A histidine, sharing a short helical stretch with an aspartate and three leucines, marks the site addressed here on a histidine kinase/HSP90-like ATPase domain-containing protein from Actinoallomurus.

Target sequence: MATVILGALDIVGLPAEVAPARHWLRKLLADDHAEIADDVVLMACEAVTNSICHSDSGRQVQYGDPGTVALVVSATRGIMRVAVTDAGSRTKVPHVADDGPDAVNGRGLHLIDLLSGGRWGTSCHDGGRTVWFEVPIGRGA

Starting minibinder, 67 residues: SEEVKKRIKFLLEMIEYQSKIALPDDPELREKFMKRFKERLSKANSLEEIAEVAREEVRRFYDYLDQ

In silico complex, binder last:
Amino acid sequence: MATVILGALDIVGLPAEVAPARHWLRKLLADDHAEIADDVVLMACEAVTNSICHSDSGRQVQYGDPGTVALVVSATRGIMRVAVTDAGSRTKVPHVADDGPDAVNGRGLHLIDLLSGGRWGTSCHDGGRTVWFEVPIGRGA
Amino acid sequence: SEEVKKRIKFLLEMIEYQSKIALPDDPELREKFMKRFKERLSKANSLEEIAEVAREEVRRFYDYLDQ
Repeated sequence: MATVILGALDIVGLPAEVAPARHWLRKLLADDHAEIADDVVLMACEAVTNSICHSDSGRQVQYGDPGTVALVVSATRGIMRVAVTDAGSRTKVPHVADDGPDAVNGRGLHLIDLLSGGRWGTSCHDGGRTVWFEVPIGRGA
Repeated sequence: SEEVKKRIKFLLEMIEYQSKIALPDDPELREKFMKRFKERLSKANSLEEIAEVAREEVRRFYDYLDQ
């Protein structure tokens, strides 16, 4: 029933920040969740990369300040959820849903779709766009 | 099958892009990684086999980068 936050990280939405996020996540999962850590790291890196480069989805390219990409790892009753939110630098215009017919969301999330067994989704909201996925936890389920 | 081939094509495109993010300054190493990845994926006949190849090869690449 209760949700536990296992960790949270904010990074700048730049390519160089993918490695620090990967290292943080590996360390977060190393002791208690080693069995799923590799899958989670791969999927999270894909989500972060998608957030950094989602301008390829046919939206107008933004050249202003890179926004923040937020990662939140939580667990609820034997399910780990990782949510990656692109909180972007869209402070002047309310965030709108992705509007390209070939939006990268579907293309850029192939590892997530494959490794989560389809347990993933996206949402758009006032704080940005979130990509989430879920992985069963073998402990304490 | 055609579904498996389609998934392989898209996965290769995405992983190649991710490798450019992870290792922007060494195209020779990226090429070696992508060649091996393509070779192993060409032998995969199911989504499960594709997933296993991806786990092993992308983990190997990241482990190498993190040494």

The binder faces the target with its first and third helices. All structures and binding effects described here come from computation, not from measurement. Each design is made from, and compared with, the best one so far, called the template.

Problem: What does R7M, in helix 1 of the starting binder, do to predicted affinity?

Solution: It gives a predicted loss. Methionine rests against target H110 and L114 but cannot keep arginine's salt bridge to target D113. Binder M14, I15 and Q18 also lose contacts, suggesting that the charge pair helps position the helix. The template is unchanged.

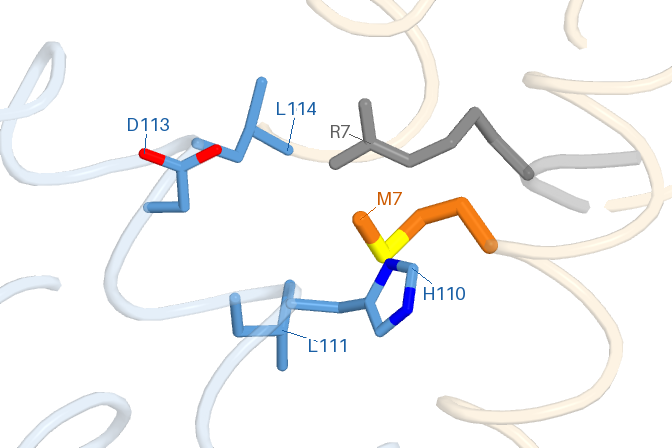
R7M near target H110, D113 and L114, with the old side chain gray, the new one orange and target residues blue. Each close-up shows one of several predicted models, with close polar atoms joined by dashes; some don't hold up in repeat predictions, and the text doesn't count them.

Problem: How does V58I, in helix 3, fare?

Solution: It is expected to enhance affinity. Valine contacts target L42, while isoleucine, one carbon larger, also reaches target L111 and probably fills this hydrophobic patch better. Binder M14 gains contact with target H110, though binder L47 loosens from target L114. This design becomes the template.

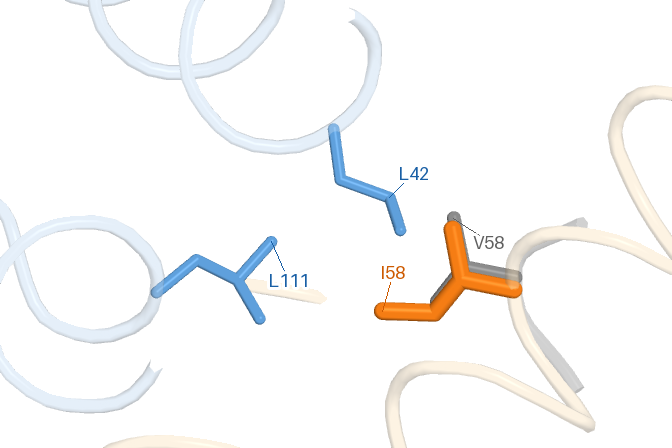
V58I beside target L42 and L111.

Problem: What follows from F10Q in helix 1?

Solution: Predicted affinity hardly moves. Glutamine lies against target H110 as phenylalanine does, so an aromatic ring seems unnecessary here. The template keeps F10.

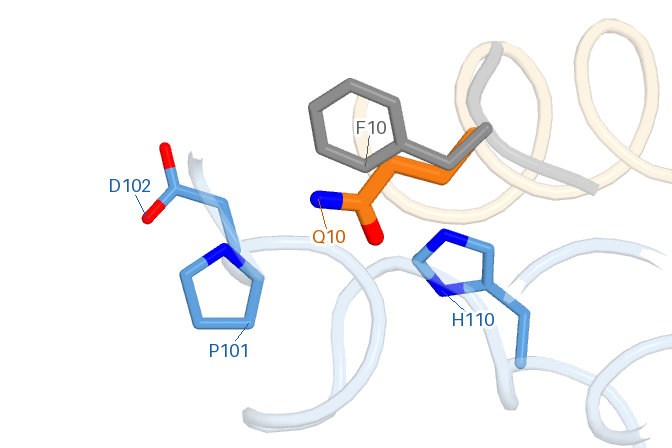
F10Q with target P101, D102 and H110.

Problem: What is the effect of A51Y in helix 3?

Solution: The predicted loss is large. Alanine sits against target L114, whereas the tyrosine design yields no reliable bound structure. The ring probably lacks room where a methyl group fits. A51 stays.

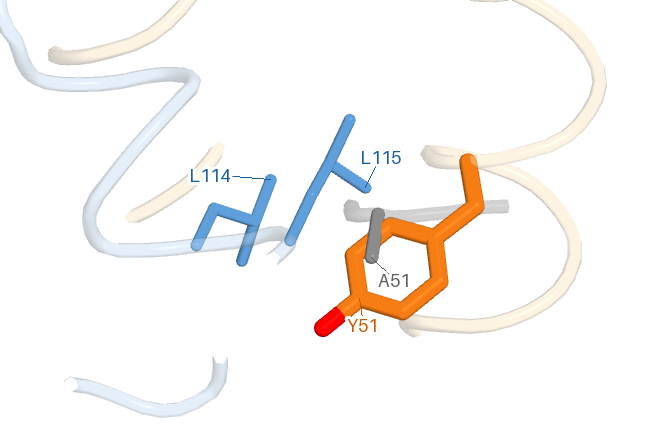
A51Y next to target L114 and L115.

Problem: How does a design with Q18R, in helix 1, compare?

Solution: It is predicted to bind about equally well. Glutamine lies against target E46, while arginine only grazes target E46, T49 and G108. Although the charges are opposite, no salt bridge appears. The template retains Q18.

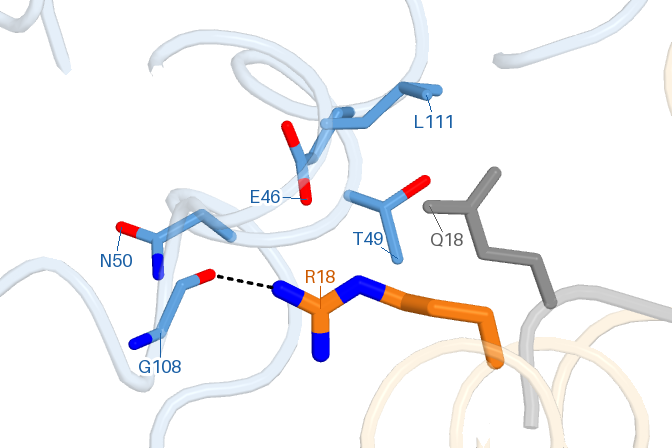
Q18R among target E46, T49 and G108.

Problem: What happens when M14F in helix 1 accompanies L65K in helix 3?

Solution: Affinity is expected to fall sharply. Binder M14 contacts target E46, H110 and L111, and phenylalanine exchanges H110 for T49. Binder position 65 only brushes target R22 with either side chain, yet binder D63 and D66 lose their salt bridges to target R26. Either mutation could be responsible, and neither is kept.

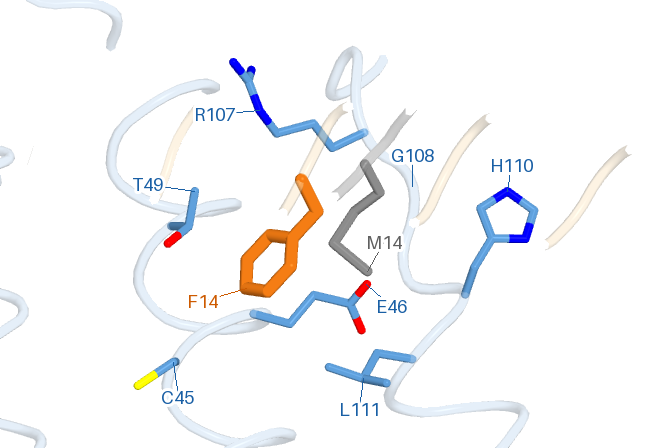
M14F amid target E46, T49, H110 and L111.

Problem: Does L47K, in helix 3, change the prediction?

Solution: Not appreciably. Leucine and lysine both merely skim target L114, which may explain why a charge is tolerated here. The template stands.

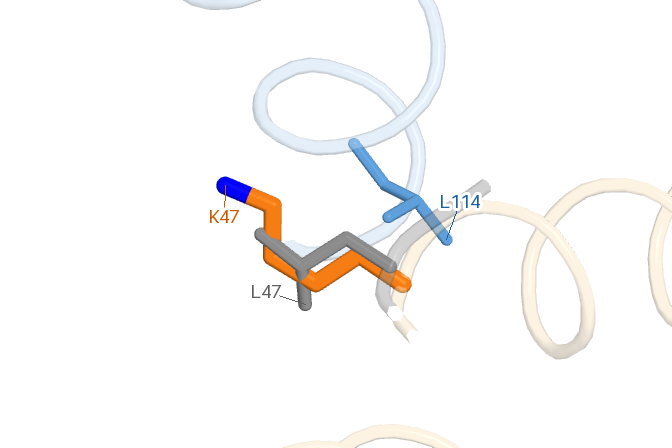
L47K beside target L114.

Problem: What does F10E do in helix 1?

Solution: Predicted affinity stays level. Glutamate preserves phenylalanine's contact with target H110 without forming a salt bridge, and binder R59 loses some contact with target D38. Binder position 10 again looks permissive, and F10 remains.

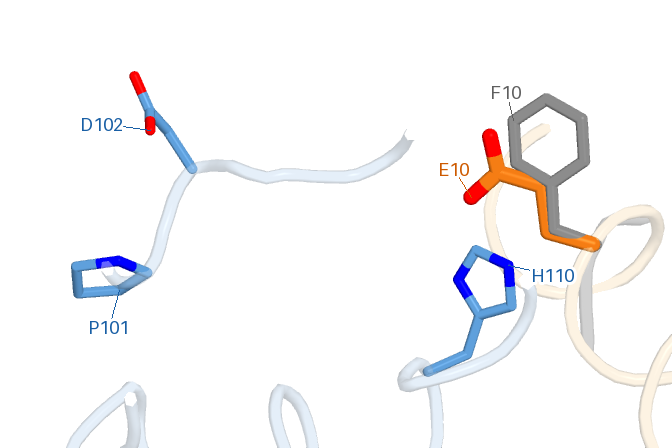
F10E near target P101, D102 and H110.

Problem: How do M14H in helix 1 and Y62E in helix 3 fare together?

Solution: They are expected to reduce affinity. Histidine keeps methionine's contact with target E46 but gives up H110 and L111. Binder Y62 lies across target R22, V41, L42 and C45. Glutamate retains only R22 of these and pairs with target R26, which loses its bridges to binder D63 and D66. Both mutations shed hydrophobic contact, a plausible shared cause, and both are dropped.

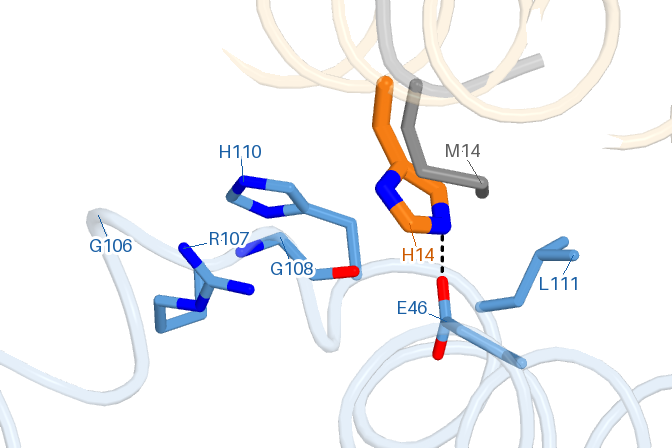
M14H with target E46, G108, H110 and L111.

Problem: What results from pairing I50V with L65W in helix 3?

Solution: A predicted loss results. Isoleucine rests on target L114, which the shorter valine scarcely reaches, and tryptophan, like leucine, only grazes target R22. Binder M14 leaves target H110, and binder D66 loses its hydrogen bond to target H23. Poorer coverage of L114 may contribute, but the mutations are not separated. The template holds.

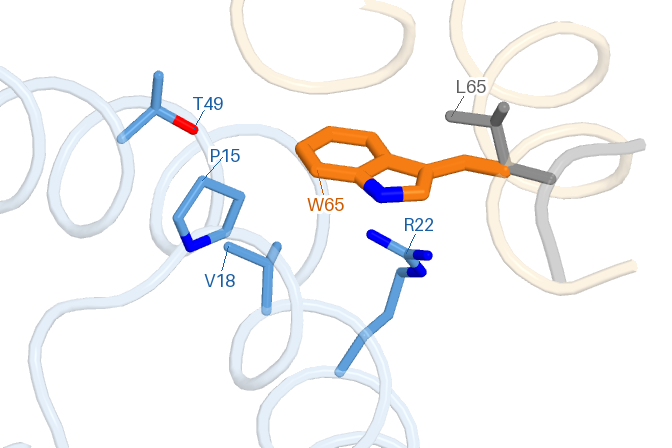
L65W near target P15, V18, R22 and T49, with the old binder laid onto the new pose.

Problem: How does the binder respond to A54F in helix 3?

Solution: It suffers a large predicted loss. Alanine lies just within reach of target L42 and L111, and phenylalanine settles on L111. However, binder I58, R55 and M14 lose contact with target L111, L115 and H110, respectively. The ring appears to gain its contact by displacing its neighbours, and A54 is retained.

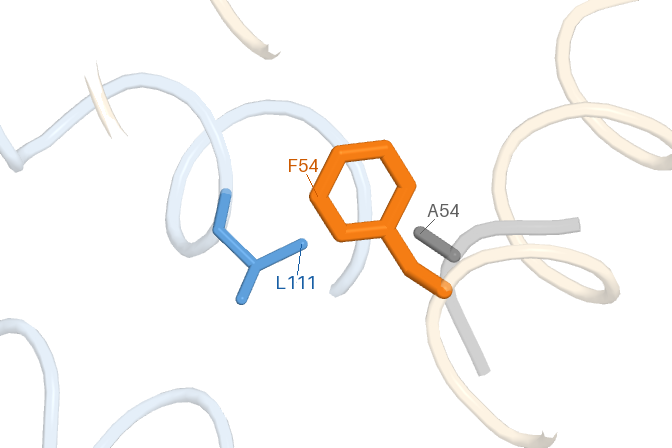
A54F beside target L111.

Problem: What comes of K9N in helix 1 with L47H in helix 3?

Solution: The prediction is essentially unchanged. Neither residue at binder position 9 makes lasting contact with the target, and histidine, like leucine, only skims target L114. Binder M14 parts from target H110 at no evident cost. Neither mutation is carried forward.

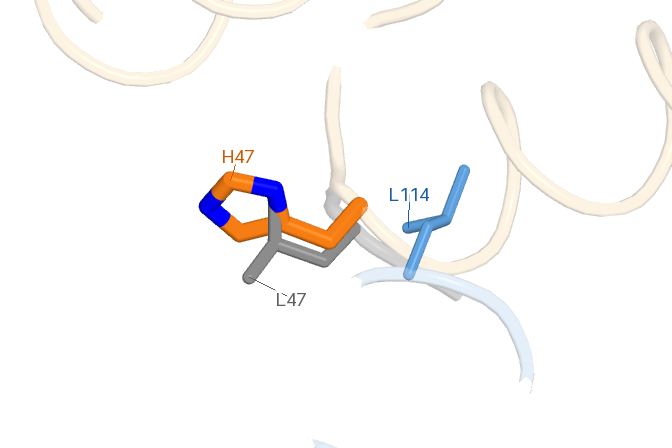
L47H next to target L114.

Problem: Where do I58V and R59F, both in helix 3, leave the design?

Solution: At a predicted loss. Valine keeps target L42 but gives up L111, undoing the earlier gain. Phenylalanine touches target R26 and D38 but cannot reproduce arginine's salt bridge to D38. The reversal at position 58 probably contributes, while the share due to R59F is unknown. The template keeps I58 and R59.

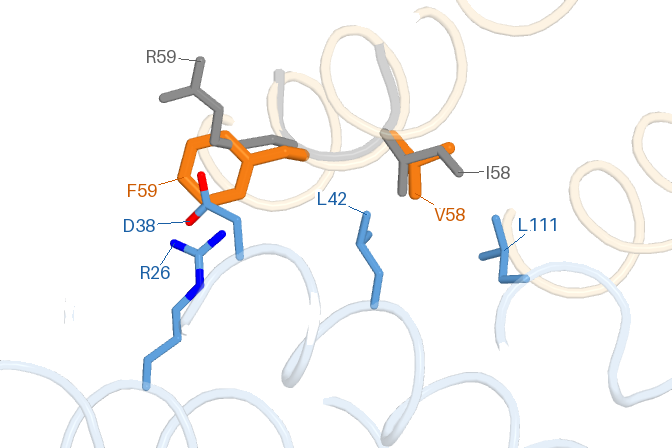
R59F and I58V with target R26, D38, L42 and L111.

Problem: What does Y62D, in helix 3, do by itself?

Solution: It is expected to reduce affinity greatly. Aspartate forms salt bridges with target R22 and R26 but abandons tyrosine's contacts with target V41, L42 and C45. The binder shifts: its R7 and Q18 gain hydrogen bonds, while its M14, R55 and I58 lose target H110, L115 and L111, respectively. The new polar contacts apparently cannot replace the lost hydrophobic ones. Y62 stays.

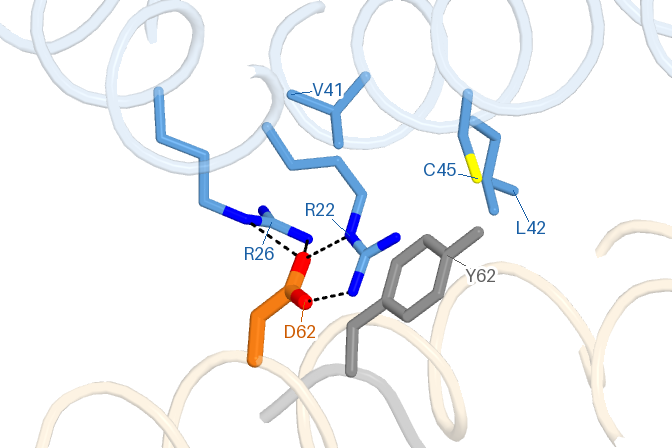
Y62D among target R22, R26, V41, L42 and C45.

Problem: How does L11Y in helix 1 fare alongside L47M in helix 3?

Solution: The pair brings a large predicted loss. In the template, binder L11 contacts target L111 and binder L47 grazes target L114, but the new design cannot be placed reliably. Since position 47 tolerates other residues, crowding by tyrosine is the likelier, though unproven, cause. Both mutations are discarded.

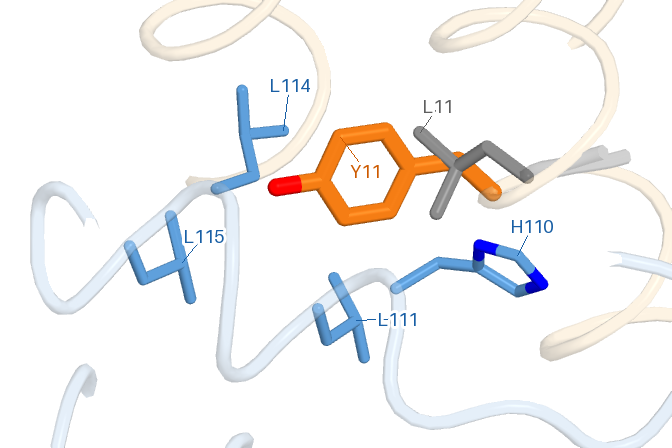
L11Y near target H110, L111, L114 and L115, with the variant laid onto the earlier design's pose.

Problem: What is the effect of L23A, in a binder loop?

Solution: It gives a predicted gain. Neither leucine nor alanine touches the target consistently, so the contacts do not explain the result. This design, carrying V58I and L23A, becomes the template.

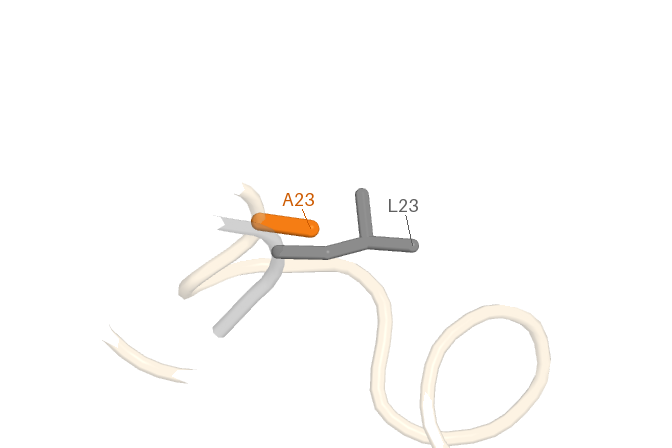
L23A, with no target residue close enough to be drawn.

Problem: What happens with K6R and A22N, both in helix 1?

Solution: Together they are expected to enhance affinity. Binder position 6 has no lasting target contact before or after, whereas asparagine, unlike alanine, hydrogen-bonds to target T49. Binder Q18 adds a hydrogen bond to the backbone of target G108, and binder L11 reaches target H110. The added contacts plausibly help, although neither mutation is tested alone. Both join the template.

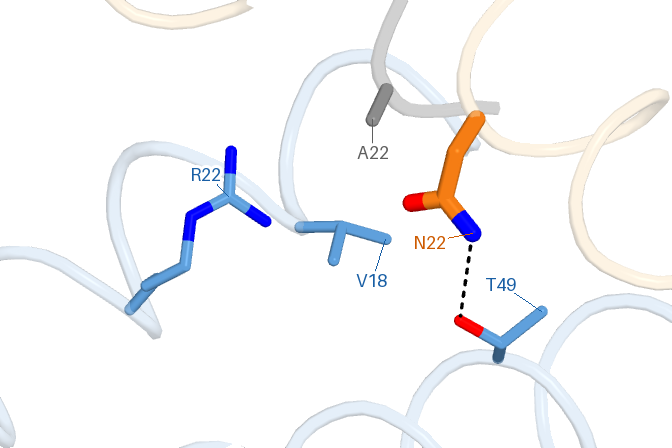
A22N with target V18, R22 and T49.

Problem: How does Q18L in helix 1, combined with I50V in helix 3, compare?

Solution: Predicted affinity falls. Glutamine hydrogen-bonds to target E46 and the G108 backbone, while leucine makes no lasting contact. Valine again draws back from target L114. Binder N22 switches from target T49 to target R22, and binder L11 and M14 lose target H110. Since Q18R is tolerated earlier and I50V appears in another losing design, Q18L cannot take sole blame. Neither is kept.

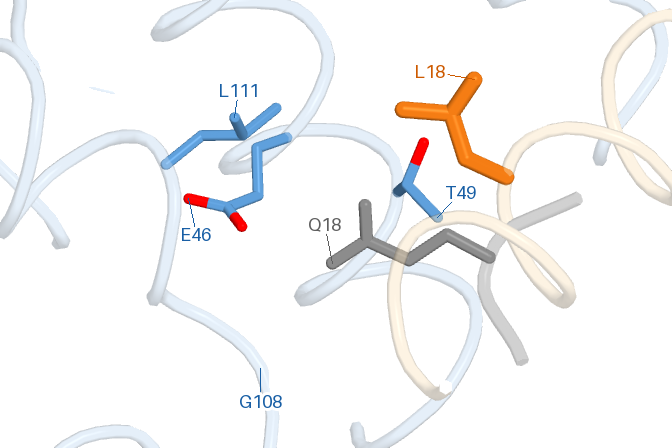
Q18L near target E46, T49, G108 and L111.

Problem: What does L65V do in helix 3?

Solution: It makes no clear predicted difference. Both side chains only brush target R22. Other contacts rearrange, perhaps offsetting one another: binder Y17 gains target T49, binder Q18 loses its bond to target G108, and binder N22 moves from target T49 to target R22. The template keeps L65.

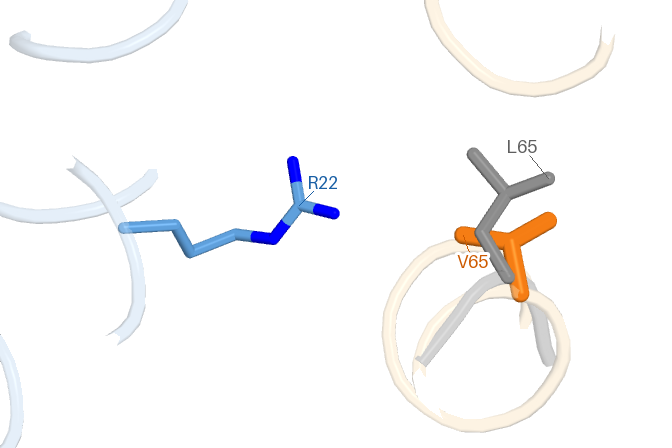
L65V beside target R22.

The best design overall carries K6R, A22N, L23A and V58I. It has a confidently modelled interface and a large predicted gain over the start.

Final sequence: SEEVKRRIKFLLEMIEYQSKINAPDDPELREKFMKRFKERLSKANSLEEIAEVAREEIRRFYDYLDQ

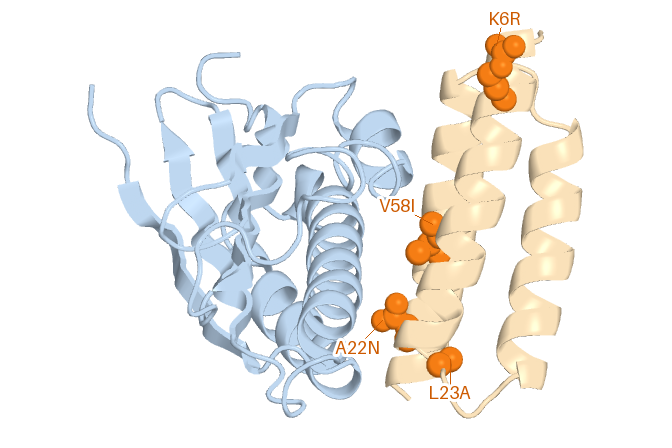
The final complex, with the target pale blue, the binder pale orange and side chains that differ from the start as orange spheres.

For this target, the predictions favor closely fitted hydrophobic side chains over its L42, L111 and L114. On the binder, that means isoleucine at 58, tyrosine at 62 and small residues at 51 and 54, and probably also L11, M14 and I50, which are changed only in pairs. They disfavor aromatic bulk at 51 or 54, and perhaps at 11 or 14, as well as an acid at 62, even one that forms salt bridges.

Around that core, the predictions favor complementary polar groups, most clearly binder R7 opposite target D113. The best design also pairs binder R55 and R59 with target D39 and D38, sets binder D63 and D66 against the target's R22 and R26 patch, and offers the amides of binder Q18 and N22 to target E46, G108 and T49. Alanine is preferred over leucine at binder position 23, for reasons the contacts do not reveal, while binder positions 10 and 47 accept polar or charged side chains with little predicted effect.